# Nanobody mutations against an IS150 InsJ-like protein

The target is the insertion element IS150 protein InsJ-like helix-turn-helix domain-containing protein from Campylobacterales.

Target sequence: MGKIKRLEIDETTSVVIREIIKEDHRYRVRKRANAILYKSQEYSVKEIANLLEVRADTVYEWICKYELEGVESFYDKQGRGRKSILKDSDADRIREQVINSPSVPVANAKVREKLKIFVHDNTLKNYLKKTQIELHKSKESTT

Starting nanobody: QVQLQESGGGLVQAGGSLRLSCAASGNSSETNVIGWYRQAPGKEREFVAAIDRGGITAYADSVKGRFTISRDNAKNTVYLQMNSLKPEDTAVYYCASYQSKYWGQGTQVTVSS

In silico complex, binder last:
């Protein structure tokens, strides 16, 4: 029975989801993000399905995938949420925005704000390691 | 804290079947959804199937109709019944939960022709 609980979303994640709803050019991505936001506001799956004009089982699948993958679940499976969102060709743009950041969460906030790229912190962390982009090492320790 | 333990992998001929298990322990709020992923050598990890505590399922298109995910909430264990196996299903299968925070160690599935 566990369908009645609202989906709990922390403030940082809520900001990311609202930006995706407002800014992402892909209608399906915005639609999935809206479903999650509505669920966090105690809308039933039936209400969400009606609002978004999709089948209820589609909404259930979106919620299930979100709980499993987070924000990455909004993007299509062409390999792609994690890998295709952060492309090798983005490395210079990303380096420019994050080089003075003391931590991955701060860097990711800049990437969202300036580049309109929406990924989890861990996805950005792995990308920075892969592309050998180092963050600013001020007196701040790792966290 | 969540711990995930896969079992049930092995060698099977094409057209055969296997049943994987994922036993979950720890914080119940972080095991509402448990999913299966797989990774073949040289390829990226891909989603296979997921199920929540209420029985709602999701499947990758490549396995729909052949694989069935199910769950025993009393044992906090998730099962993946894999039927009509093909050589391209050969991979290490992982279970995962909680926004990709927790992963099992994986179980090898090898499908021979």

All structures and binding changes here are computed predictions for each variant, not measurements.

## Round 1

Mutating alanine 50 to serine and isoleucine 56 to tryptophan, both in CDR2, makes predicted binding stronger. Ile56 rests against target Tyr60, and the broader Trp56 also reaches Asp57, while Ser50 only grazes target Leu68. Binder Glu44 gains a salt bridge to target Arg82, and binder Ala58 leaves target Glu61. The added aromatic surface is a plausible cause, though neither mutation is isolated. This variant becomes the parent for the next round.

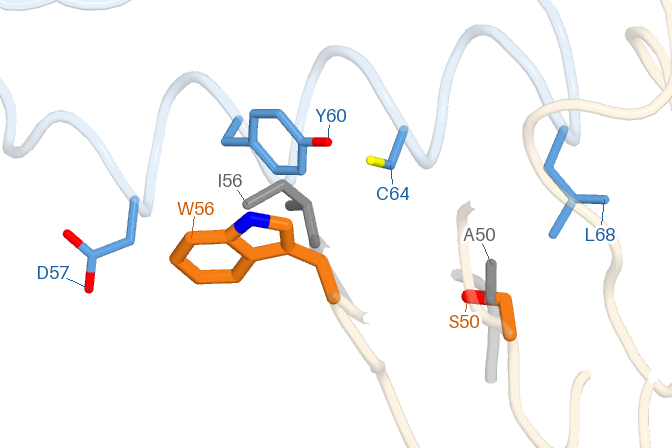
Isoleucine 56 to tryptophan and alanine 50 to serine (old side chains gray, new orange), with target Asp57, Tyr60, Cys64 and Leu68 in blue. These views use one predicted model apiece and draw its polar contacts as dashes; some don't hold up in repeat predictions, and the text doesn't count them.

## Round 2

With aspartate 52 to lysine and tryptophan 56 to proline in CDR2, modelled binding strength seems lower than the parent's. Asp52 hydrogen-bonds to target Tyr60 and lies against it and Cys64. Lys52 keeps Cys64 but trades Tyr60 for a salt bridge to target Glu67, and Pro56 makes no lasting contact. The salt bridge apparently cannot repay the lost hold on Tyr60, and the parent stays.

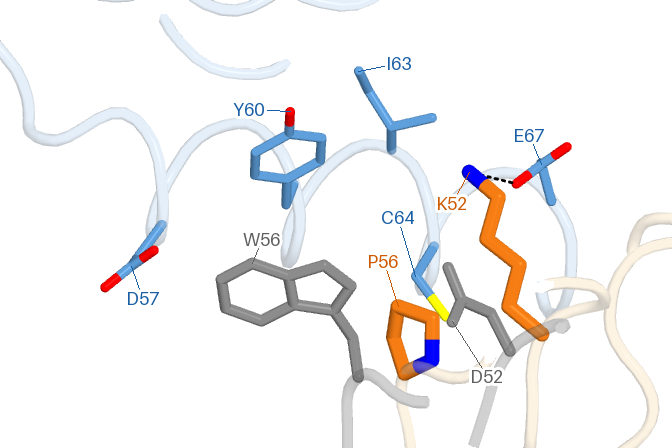
Aspartate 52 to lysine and tryptophan 56 to proline, with target Asp57, Tyr60, Cys64 and Glu67.

## Round 3

For valine 33 to isoleucine in CDR1 plus tryptophan 56 to proline, the predicted call is much worse. In the parent, Val33 nestles among target Cys64, Glu67 and Leu68, and Trp56 covers target Asp57 and Tyr60. The variant cannot be placed reliably on the target and is dropped. Crowding at position 33, loss of the aromatic ring, or both could be responsible.

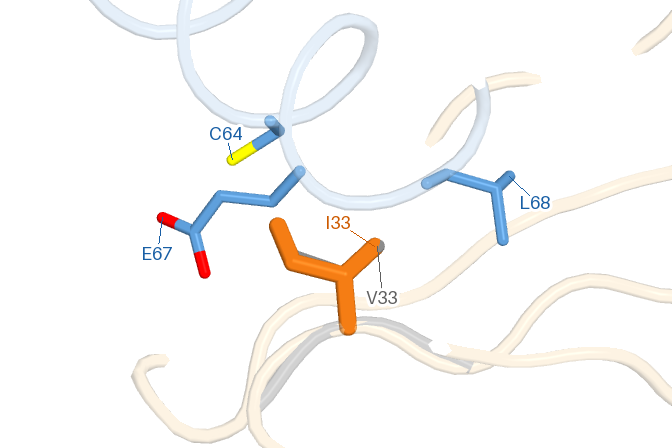
Valine 33 to isoleucine, overlaid on the parent's pose, with target Cys64, Glu67 and Leu68.

## Round 4

Valine 33 to glycine, with serine 100 to arginine in CDR3, is a probable large impairment in the model. No dependable binding arrangement emerges, so the parent stands. Glycine removes the side chain that meets the target helix. Ser100 bonds to target Leu68 through its backbone, which arginine could in principle also do, but the two effects cannot be separated.

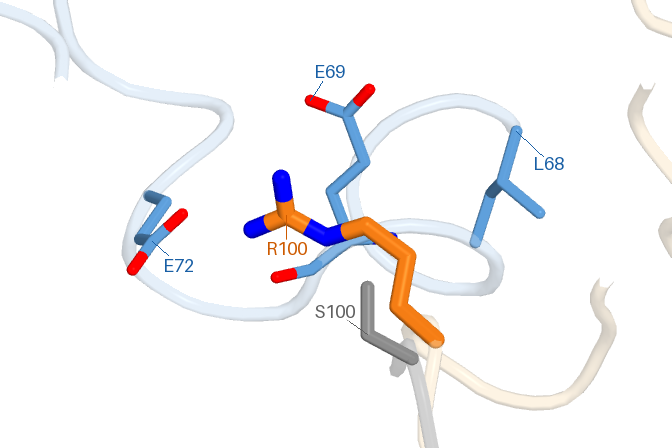
Serine 100 to arginine, overlaid on the parent's pose, with target Leu68, Glu69 and Glu72.

## Round 5

Glycine 55 to tryptophan in CDR2 makes computed binding stronger. Gly55 has no stable contact, whereas Trp55 lies against target Asp57 and Tyr60, probably helping by burying more of the tyrosine ring. Binder Tyr98 also gains a backbone hydrogen bond to target Glu67, while framework Tyr37 and Phe47 lose their packing against target Glu69 and Lys65, respectively. Trp55 is carried forward.

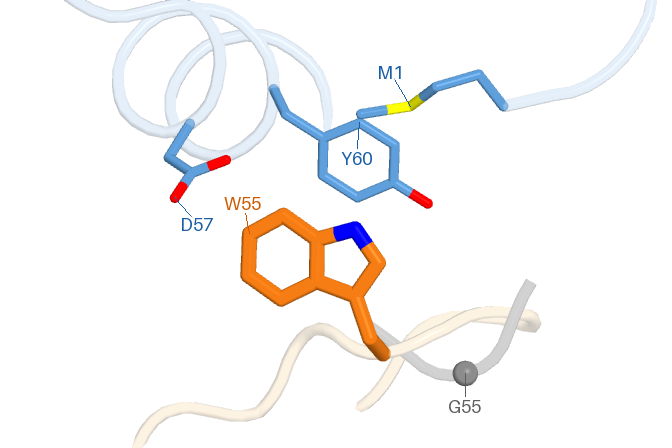
Glycine 55 to tryptophan, with target Asp57 and Tyr60.

## Round 6

Predicted binding strength for tryptophan 56 to proline alone seems far lower than for the parent. With Trp55 beside it, Trp56 now spans target Tyr60, Glu61, Cys64 and Lys65. The proline variant has no trustworthy placement and is discarded. Proline cannot cover that stretch of helix and restricts the loop's backbone, and either could explain the loss.

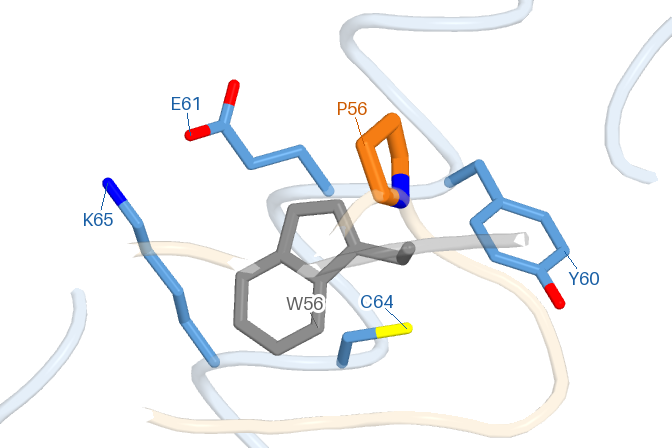
Tryptophan 56 to proline, overlaid on the parent's pose, with target Tyr60, Glu61, Cys64 and Lys65.

## Round 7

For valine 33 to leucine plus tyrosine 98 to phenylalanine in CDR3, the computed call is much worse. The complex becomes uncertain, and neither mutation is kept. Tyr98 bonds to target Glu67 through backbone atoms that phenylalanine shares. Suspicion therefore leans toward leucine's longer reach into target Cys64, Glu67 and Leu68, though this pair cannot settle it.

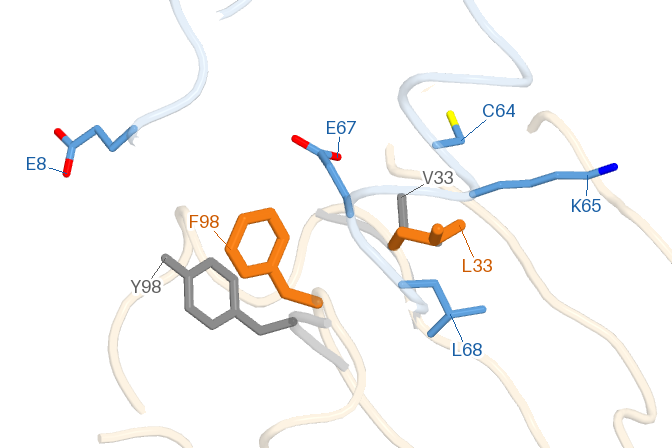
Valine 33 to leucine and tyrosine 98 to phenylalanine, overlaid on the parent's pose, with target Cys64, Glu67 and Leu68.

## Round 8

Serine 50 to alanine in CDR2, with serine 97 to alanine in CDR3, is modelled as a probable improvement. Both positions brush target Leu68 before and after, and position 97 loses a faint contact with target Glu67, so the contacts explain little. Removing hydroxyls may suit the surroundings of a nonpolar leucine. Both mutations enter the parent, restoring the original residue at position 50.

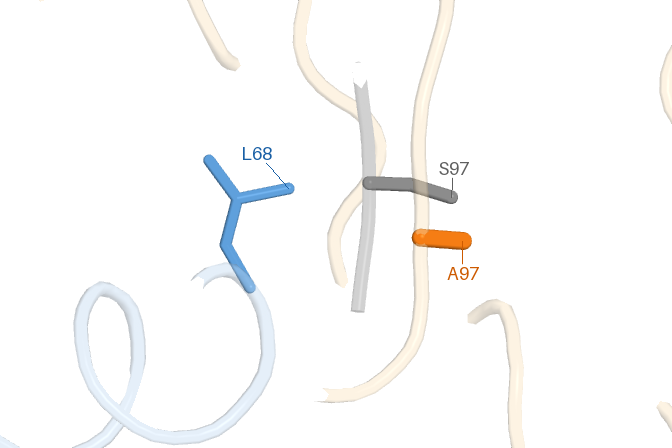
Serine 97 to alanine, with target Leu68.

## Round 9

Isoleucine 34 to leucine in CDR1, with aspartate 52 to asparagine, makes predicted binding weaker. Position 34 only skims target Leu68 either way. Asn52 keeps the hydrogen bond to target Tyr60 and the contact with Cys64 but no longer packs against the tyrosine, and binder Trp55 loses target Asp57. A looser CDR2 fit may be the cause, with either mutation contributing. The parent is retained.

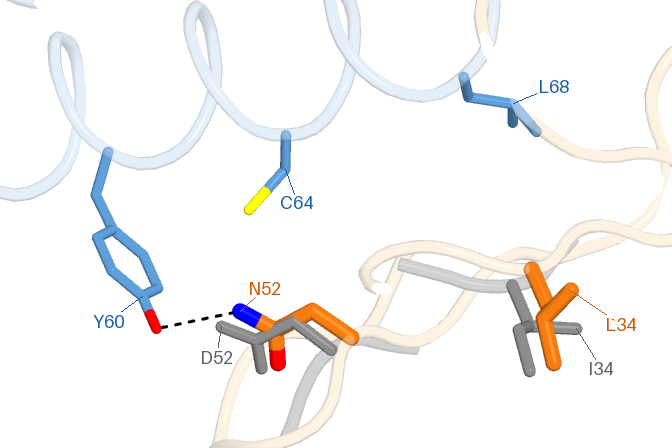
Aspartate 52 to asparagine and isoleucine 34 to leucine, with target Tyr60, Cys64 and Leu68.

## Round 10

Computed binding strength for valine 33 to serine seems far below the parent's. Ser33 still meets target Glu67 and Leu68 and adds a hydrogen bond to Glu67, but it loses Cys64 and the binder shifts. Hydrogen bonds from binder Asn32 to target Glu67 and from binder Asp52 to target Tyr60 disappear. New contacts from binder Phe47 to target Lys65 and binder Ser100 to target Leu68 do not compensate. Valine's nonpolar bulk appears to seat the neighbouring residues, and it stays.

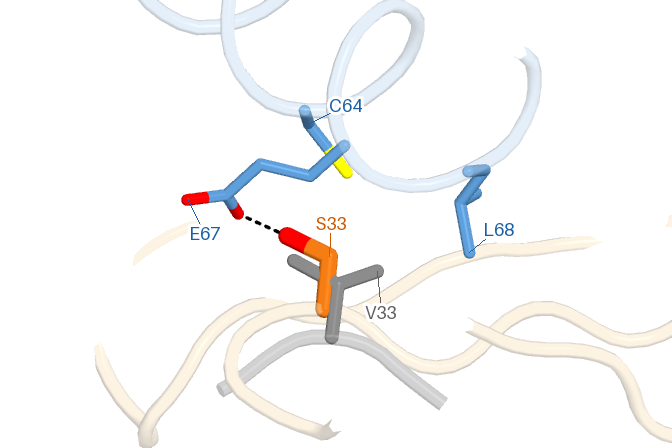
Valine 33 to serine, with target Cys64, Glu67 and Leu68.

## Round 11

For valine 33 to phenylalanine, the predicted call is much worse. The model finds no convincing complex, and the mutation is rejected. The ring is probably too large for the space valine fills against target Cys64, Glu67 and Leu68, suggesting that hydrophobicity alone is not enough.

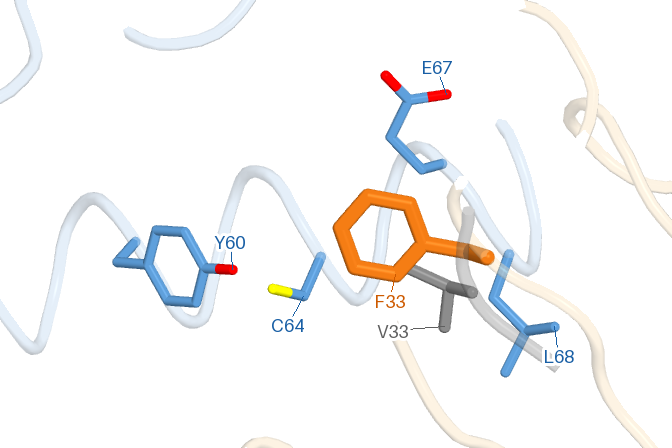
Valine 33 to phenylalanine, with target Tyr60, Cys64, Glu67 and Leu68.

## Round 12

Glycine 35 to glutamate in CDR1, with tryptophan 55 to glutamate, is a probable large impairment to predicted binding. The variant has no reliable position on the target and is set aside. Gly35 lightly touches target Leu68, where a charged side chain may fit poorly. Glu55 would replace aromatic packing with a negative charge near target Asp57. Either could account for the result.

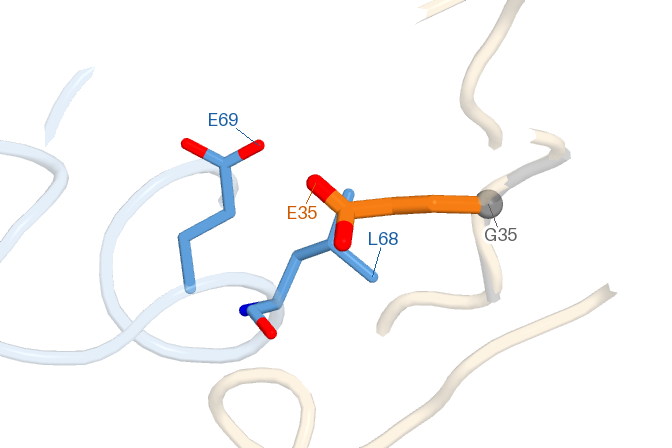
Glycine 35 to glutamate, overlaid on the parent's pose, with target Leu68 and Glu69.

## Round 13

Valine 33 to leucine alone makes expected binding much weaker. No well-defined complex remains, so leucine is damaging even without the Phe98 of round 7. It is longer than valine and branches farther from the backbone, which likely spoils the fit against target Cys64, Glu67 and Leu68. The parent keeps Val33.

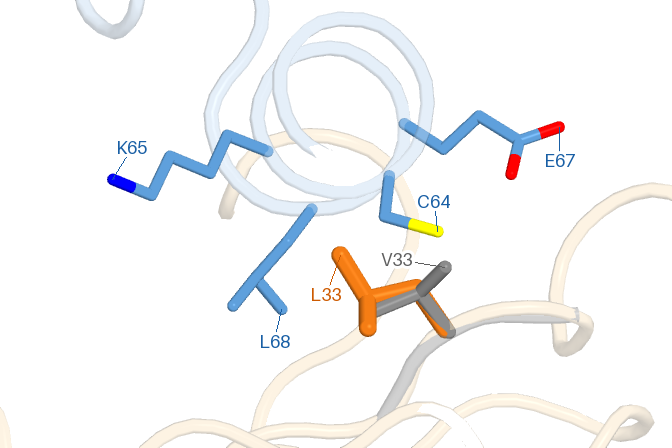
Valine 33 to leucine, overlaid on the parent's pose, with target Cys64, Lys65, Glu67 and Leu68.

## Round 14

With alanine 50 to tryptophan and tyrosine 98 to arginine, modelled binding strength seems far lower than the parent's. Where Ala50 just grazes target Leu68, Trp50 presses against Cys64, Lys65 and Leu68. Arg98 loses the backbone bond to target Glu67, and the binder moves. Its Trp55 leaves target Asp57 and Tyr60, its Trp56 swaps target Glu61 for Asp57, and its Gln99 gains packing against target Glu67. Bulk at position 50 may pry the interface out of register, though arginine could contribute. Neither is kept.

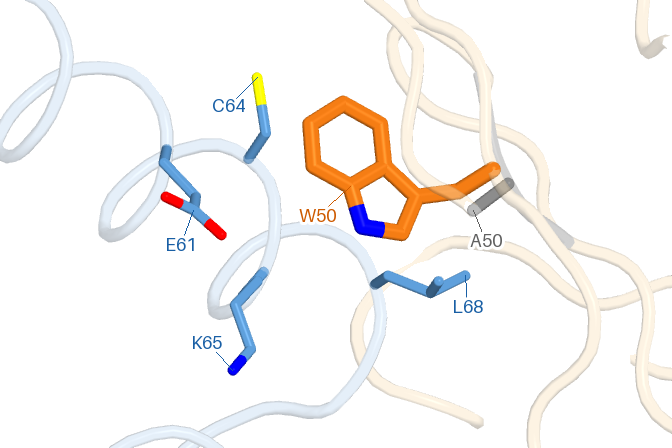
Alanine 50 to tryptophan, with target Glu61, Cys64, Lys65 and Leu68.

## Round 15

For glycine 35 to serine, the computed call is much worse. Although Gly35 makes only slight contact with target Leu68, the variant cannot be placed with any certainty. There may be no room for a side chain, or the binder's backbone may need glycine here. The parent is unchanged.

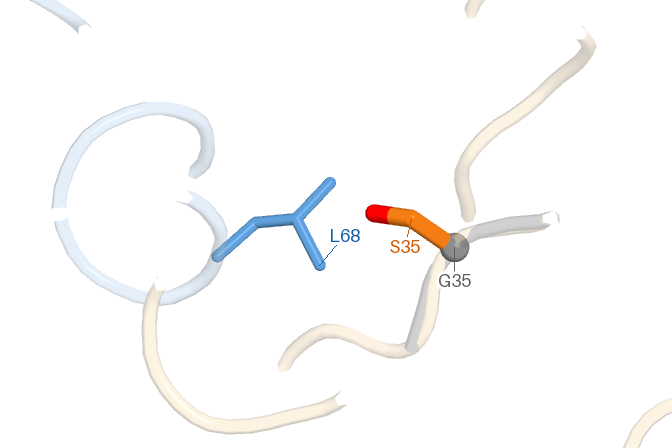
Glycine 35 to serine, overlaid on the parent's pose, with target Leu68.

## Final design

The best design comes from round 8. It has a confidently modelled interface and is predicted to bind far better than the start, from which it differs by glycine 55 to tryptophan, isoleucine 56 to tryptophan and serine 97 to alanine.

Final sequence: QVQLQESGGGLVQAGGSLRLSCAASGNSSETNVIGWYRQAPGKEREFVAAIDRGWWTAYADSVKGRFTISRDNAKNTVYLQMNSLKPEDTAVYYCAAYQSKYWGQGTQVTVSS

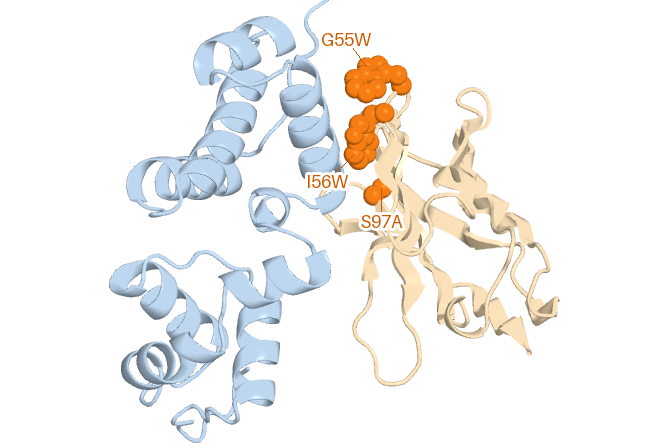
The final complex, with the target pale blue, the binder pale orange and side chains that differ from the start as orange spheres.

## What this target wants from a binder

The predictions favor broad aromatic cover of the target helix from Asp57 to Lys65, supplied by binder Trp55 and Trp56, with binder Asp52 hydrogen-bonding to target Tyr60. Around target Leu68 they favor small residues on the binder: valine at 33, glycine at 35 and, tested as a pair, alanines at 50 and 97. Hydrogen bonds complete the interface, from binder Asn32 to target Glu67, from binder Tyr37 to target Glu69, and from the backbone of binder residues 98 to 100 to that of target Glu67 and Leu68.

The predictions disfavor proline at binder position 56, larger or polar replacements for Val33, and even a small side chain at 35. Replacing Asp52, adding bulk at 50 and placing an acid at 55 also look unfavorable, though only in paired mutations. A new salt bridge or hydrogen bond does not appear to pay when it costs existing packing along the helix.